# Designing a nanobody against a Bacillaceae PilZ domain-containing protein

The nanobody covers a patch of strands and adjoining loops on a PilZ domain-containing protein from Bacillaceae, where hydrophobic side chains lie among charged ones. Every structure and change in binding described here is a computed prediction, not a measurement.

Target: MRYRREESFRYKFITPLYCFYSIGNKEEQLKDGKILDLSPNGLRLETSIDLPLATTSIHLTFGLNSNSIRVTGDIQWKKTYSKTCIAGLQLQNDEALKQKIINELKEYVKRERKSGLLNKH

Starting nanobody: EVQLVESGGGLVQPGGSLRLSCTTSTSISSLLRLGWYRQAPGKQRELVASISRRRTPNYADSMKGRFTISRDNARNTVFLEMNNLTTEDTAVYYCNAIRRESPEELVPYWGQGTQVTVSS

Computed backbone of the complex, before any changes:
């Protein structure tokens, strides 16, 4: 029997997706970052500052199409480079938010393919 | 909805100065953050400066020392003072505001942009 498997729809952005994030409950210290890839369960975040590894949540806001999406993620790992930090986040999404992300990503991919003449060849 | 209107862009020679203004349709004391972004041809939009409700500024590293962000709550206006301009500063400059619309939703708003051209 083929078990119905939750499809992990992960998309690597050709141009990293701009986002706003805050560390912990410090909403007034909103910072800018870039999302390198996104799935219903996780994302990779690129920042210009080092990120804490201790049990600190990151709240992110971004738009794929016209709607704002807000997620909360827990840093699972980070890699610090000379001018950037890249972190892997596990998202705290309920099923409705996971489905919203799937739907928004599918629409985004369709639009990027239509406008992306770089998919020549 | 928050409407943002930028002004103060134009043509300036290298070494010159400009002050950009952005007037908001709502009280800026109610906005979570205000900021200036820019986008040069062929490049991604990038943060230039932002300022919190508590007037704490934040600058992109490349802008430090040359640019100053400030806000005037009574006039619902945020400013960007740009000094020692170079051709690398040529871009469309966008005003940005972030408002909490609900407990679950932060919404960014963008102006139409104002062109800054640094050219001899």

Numbering is sequential along each chain and follows no antibody scheme. Each variant is compared with its parent, the best design so far.

## E104D + L106S

What happens when two CDR3 side chains shrink?

Prediction: E104D + L106S greatly destabilizes the complex. The parent's L106 rests against target L30 and R70, while its E104 only grazes R70. Losing leucine's hydrophobic packing is a plausible cause, but the variant has no reliable pose and neither substitution is isolated. The parent stays.

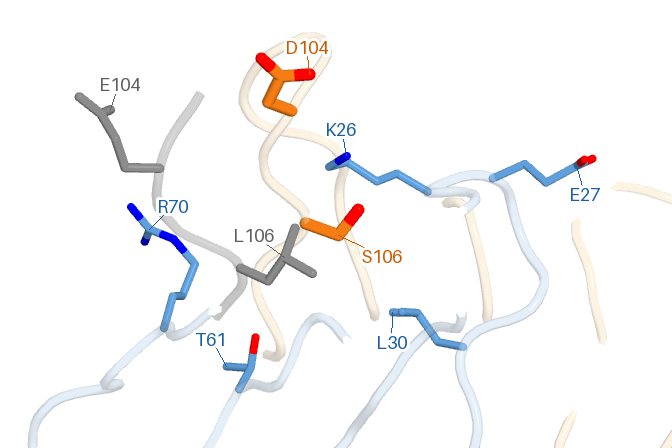
E104D and L106S near target L30, T61 and R70, with old side chains gray, new ones orange and target residues blue. The close-ups each come from a single predicted structure, whose polar contacts are dashed; the text counts only contacts that most of the models share.

## I98L

Can leucine stand in for its isomer in CDR3?

Prediction: I98L destabilizes the complex and is dropped. Binder I98 sits against target F20 and L30, whereas the leucine variant cannot be placed with confidence. Both side chains are hydrophobic, so the position of the branch probably matters.

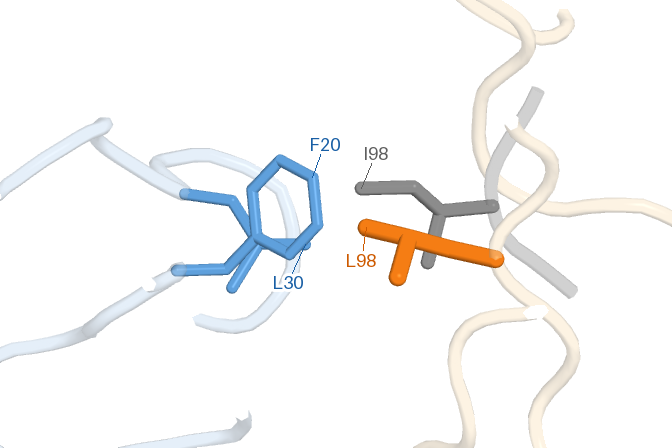
I98L beside target F20 and L30.

## L34M + S52T + R54K + R55G

How do one CDR1 and three CDR2 substitutions fare together?

Prediction: L34M + S52T + R54K + R55G leaves stability about the same. Binder positions 34 and 55 make no lasting contact in either design. T52 brushes target E28 as serine does, and K54 gives up a marginal contact with it. These positions appear peripheral, and the parent stays.

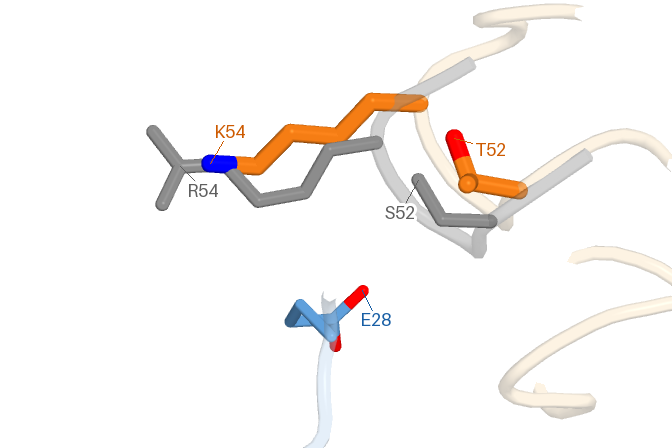
S52T and R54K near target E28.

## L32I + P57I + P103Y + E104P

What comes of changing all three CDRs at once?

Prediction: L32I + P57I + P103Y + E104P stabilizes the complex, giving a new parent. In CDR3, Y103 gains a hydrogen bond to target E27, and the P104 backbone gains one to target R70. Binder R100 also no longer sits near the like charge of R70. In CDR1, position 32 shifts its packing from target E27 to E28, while CDR2 position 57 stays out of contact. The CDR3 changes seem the likeliest contributors, though none is tested alone.

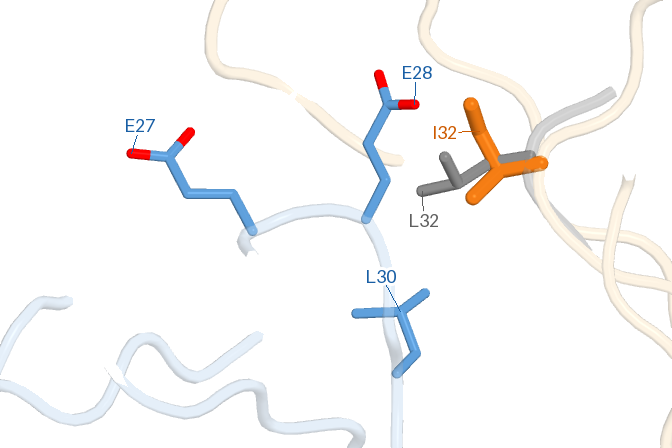
L32I near target E27, E28 and L30.

## N96H + Y103F + E105D + L106Y

What if CDR3 carries more rings and a shorter acid?

Prediction: The complex is strongly destabilized by N96H + Y103F + E105D + L106Y, so the parent is kept. Phenylalanine lacks the hydroxyl that Y103 can offer target E27, and tyrosine may be too bulky for the place L106 occupies against target L30 and R70. Binder N96 and E105 have only glancing contacts. Without a dependable pose, the cause remains open.

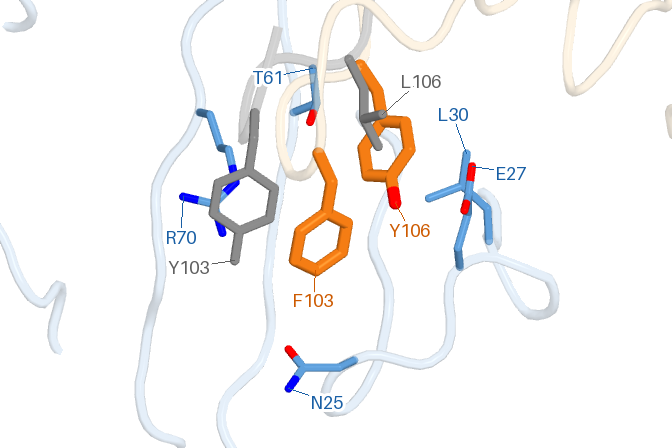
L106Y and Y103F near target E27, L30 and R70.

## I32Y + R33I + R100F + L106N

What if two arginines turn hydrophobic and two aliphatic residues gain polar groups?

Prediction: I32Y + R33I + R100F + L106N sharply destabilizes the complex and is discarded. In the parent, R33 lies against target F20, hydrogen bonds to the L30 backbone and forms a salt bridge with D32, while binder R100 pairs with target E28. The substitutions remove both positive charges along with the hydrophobic L106. No clear pose emerges, and any of these losses could contribute.

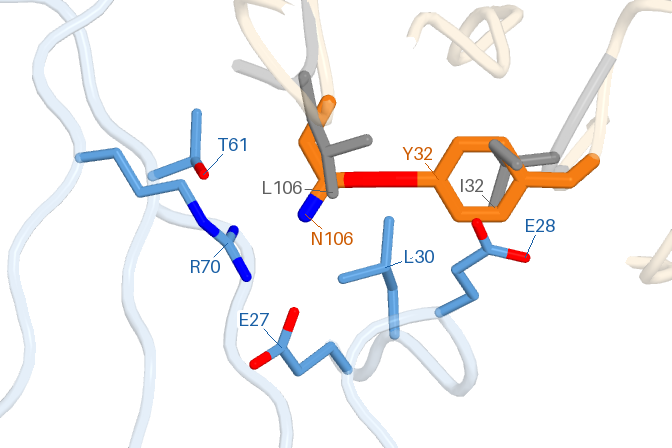
L106N and I32Y overlaid on the parent's pose, near target E28, L30 and R70.

## Y103W

How does a larger aromatic ring fare in CDR3?

Prediction: Y103W destabilizes the complex, and tyrosine stays. Tryptophan trades the hydrogen bond to target E27 for packing against target N25 and H59. Binder Q44 and E105 gain contacts, but I32 leaves target E28, and both the P104 hydrogen bond and the L106 packing with target R70 disappear. The larger ring may unsettle its neighbors.

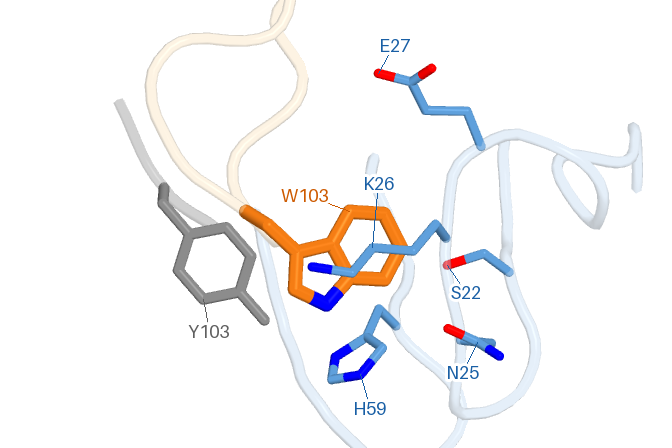
Y103W near target N25, E27 and H59, with the parent overlaid on the variant's pose.

## R33I + P108V

What do branched hydrophobic residues do at these CDR1 and CDR3 sites?

Prediction: A large destabilization follows from R33I + P108V, which is not kept. Both original residues touch target F20, and isoleucine cannot reproduce the R33 salt bridge to target D32. Replacing proline may also loosen CDR3, but the variant's placement is too uncertain to say.

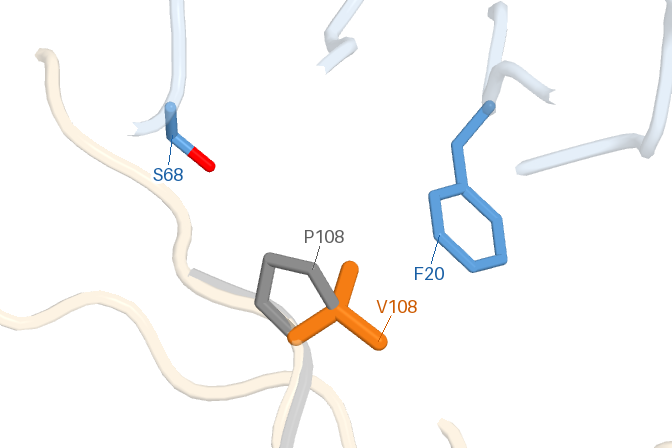
P108V overlaid on the parent's pose, near target F20 and S68.

## N96L + I98Q + L106F + P108V

What happens when polarity and bulk are redistributed along CDR3?

Prediction: N96L + I98Q + L106F + P108V greatly destabilizes the complex, and the parent stands. Binder I98, L106 and P108 together cover target F20 and L30. Changing all three, one to a polar amide, probably spoils that fit, although there is no trustworthy pose to confirm it.

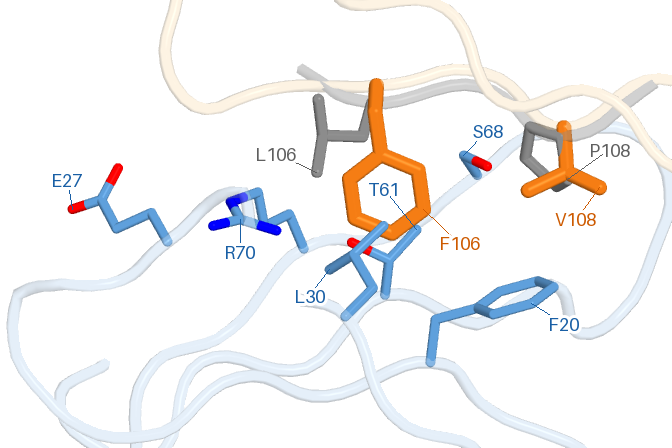
L106F and P108V overlaid on the parent's pose, near target F20, L30 and R70.

## E105N + L106I

What if CDR3 loses a charge and moves a side-chain branch?

Prediction: The complex is stabilized by E105N + L106I, and both are carried forward. I106 keeps the contact with target L30, adds F20 and T61, and hydrogen bonds through its backbone to R70, against which binder N105 now rests. Elsewhere, binder E101 forms a salt bridge with R70, and P104 and W110 reach target H59 and Y18, respectively. These gains apparently outweigh the contacts that binder I32, R53 and Y103 lose at target E27 and E28.

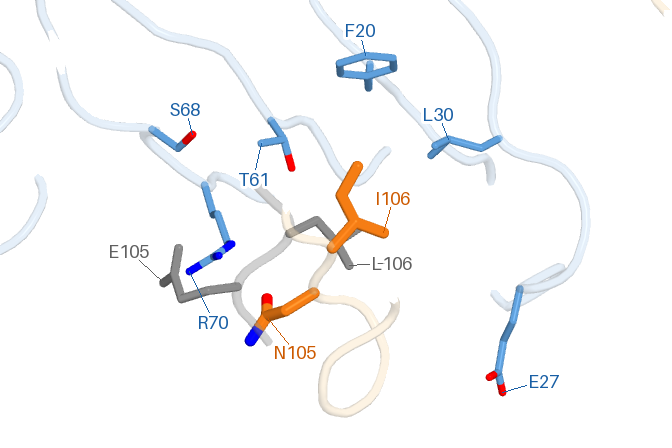
E105N and L106I near target F20, L30, T61 and R70.

## N96I

Does a hydrophobic side chain suit the base of CDR3?

Prediction: N96I severely destabilizes the complex and is rejected. Binder N96 only skims target F20, and the variant has no reliable pose, so contacts do not explain the size of the effect. Asparagine may support the loop's shape.

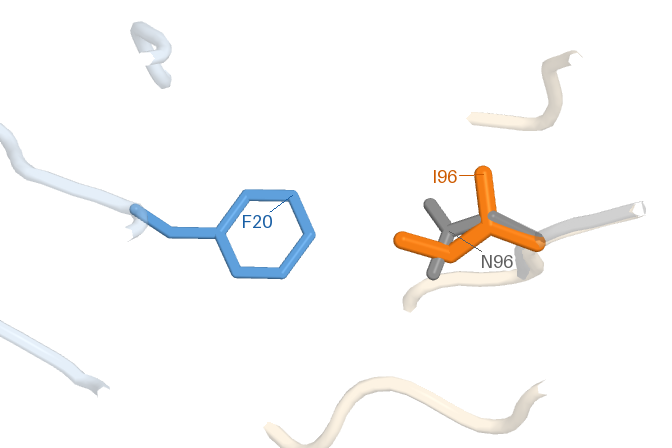
N96I overlaid on the parent's pose, beside target F20.

## I98A + Y103H

How do smaller residues fare at two CDR3 contact sites?

Prediction: With I98A + Y103H the complex is greatly destabilized, so the parent remains. Alanine probably cannot cover target F20 and L30 as I98 does. Histidine may fail to replace Y103, which now lies against target N25 and hydrogen bonds to H59. The pose is uncertain, and the two effects cannot be separated.

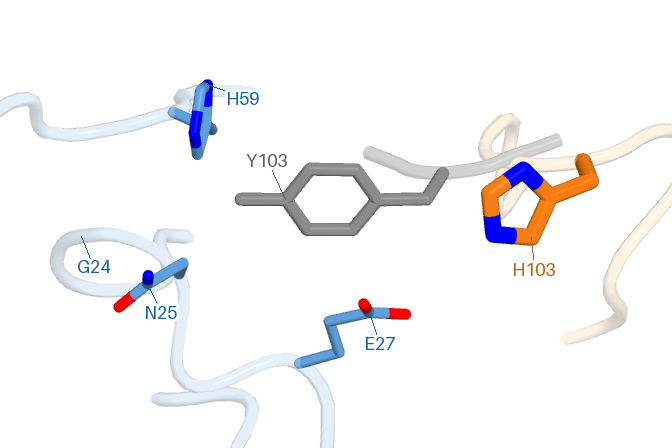
Y103H overlaid on the parent's pose, near target N25 and H59.

## I32Y

What does this CDR1 tyrosine do on its own?

Prediction: I32Y stabilizes the complex and joins the parent. Where I32 has no persistent contact, Y32 lies against target L30 and hydrogen bonds to its backbone, a dual role suited to a ring bearing a hydroxyl. Binder R45 and Y103 also gain packing with target Y18 and S22, respectively. The earlier variant containing I32Y therefore probably suffers from its other substitutions, though its parent differs.

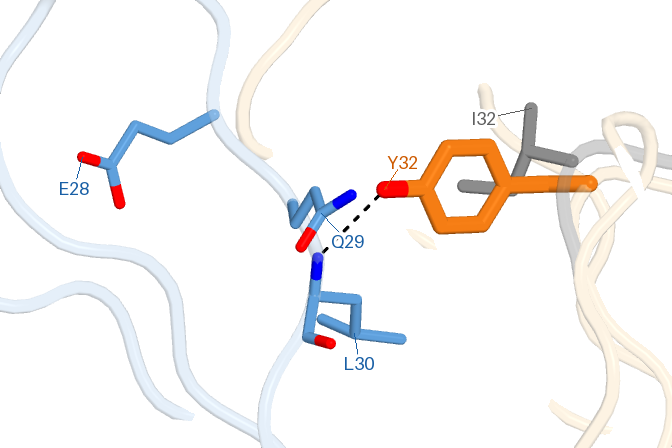
I32Y near target E28, Q29 and L30.

## Y103S

What if this CDR3 position keeps a hydroxyl without the ring?

Prediction: Y103S destabilizes the complex and is set aside. Y103 nestles among target S22, N25, K26, E27 and H59, with hydrogen bonds to the backbone of I23, G24 and K26. Serine holds none of these, presumably because it is too short.

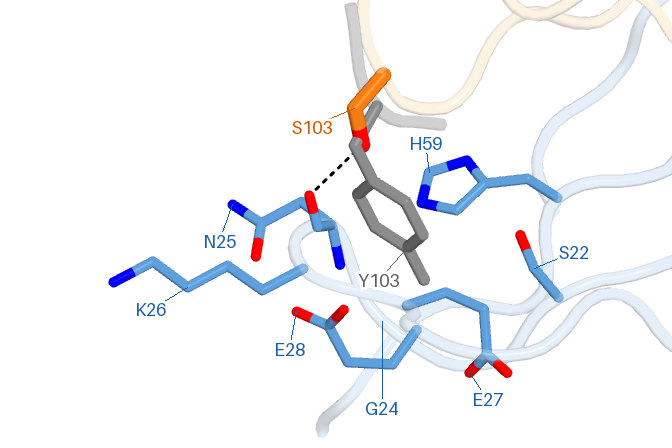
Y103S near target S22, N25, K26 and H59.

## R54L + I106V

What follows from removing a CDR2 charge and trimming a CDR3 side chain?

Prediction: Stability is essentially unchanged by R54L + I106V, and the parent is retained. Binder position 54 has no steady contact either way. V106 loses target F20 but keeps L30, T61 and the backbone hydrogen bond to R70, which appears to suffice.

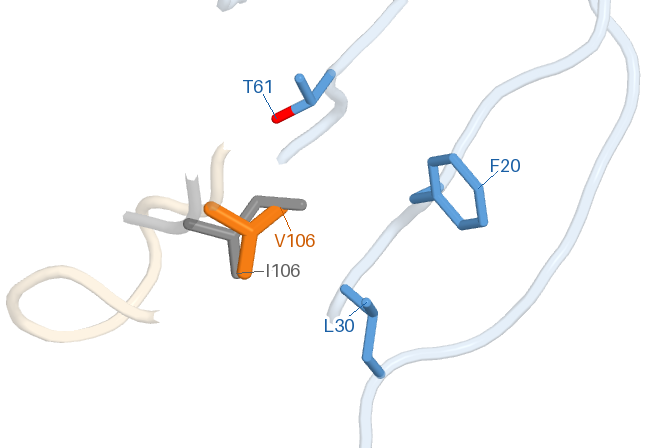
I106V beside target F20, L30 and T61.

## What does this target want from a binder?

The best design carries L32Y + P57I + P103Y + E104P + E105N + L106I. It is predicted to form a far more stable complex than the starting nanobody, with moderate confidence in the modelled interface.

Final nanobody: EVQLVESGGGLVQPGGSLRLSCTTSTSISSLYRLGWYRQAPGKQRELVASISRRRTINYADSMKGRFTISRDNARNTVFLEMNNLTTEDTAVYYCNAIRRESYPNIVPYWGQGTQVTVSS

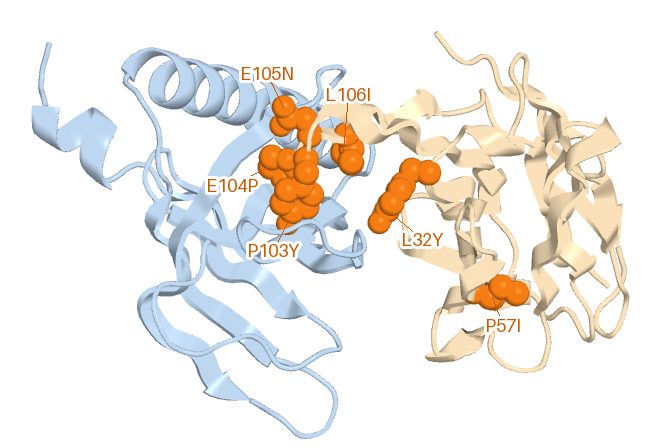
The final complex, with the target pale blue, the binder pale orange and side chains that differ from the start as orange spheres.

The predictions favor a close hydrophobic fit over target F20 and L30, with isoleucine at binder position 98, isoleucine or valine at 106, and P108 retained. They also favor tyrosines that combine packing with hydrogen bonds to the target backbone: Y32 at target L30, and Y103 at the loop around target N25.

Around this core, the favored designs keep binder R33 and Y37 bonded to target D32, and the best engages target R70 through E101, N105 and the backbone of 106.

Single substitutions argue against leucine at 98, isoleucine in place of N96, and tryptophan or serine at 103. Combined ones suggest, less firmly, avoiding the loss of R33 or P108 and keeping polar or aromatic side chains out of position 106.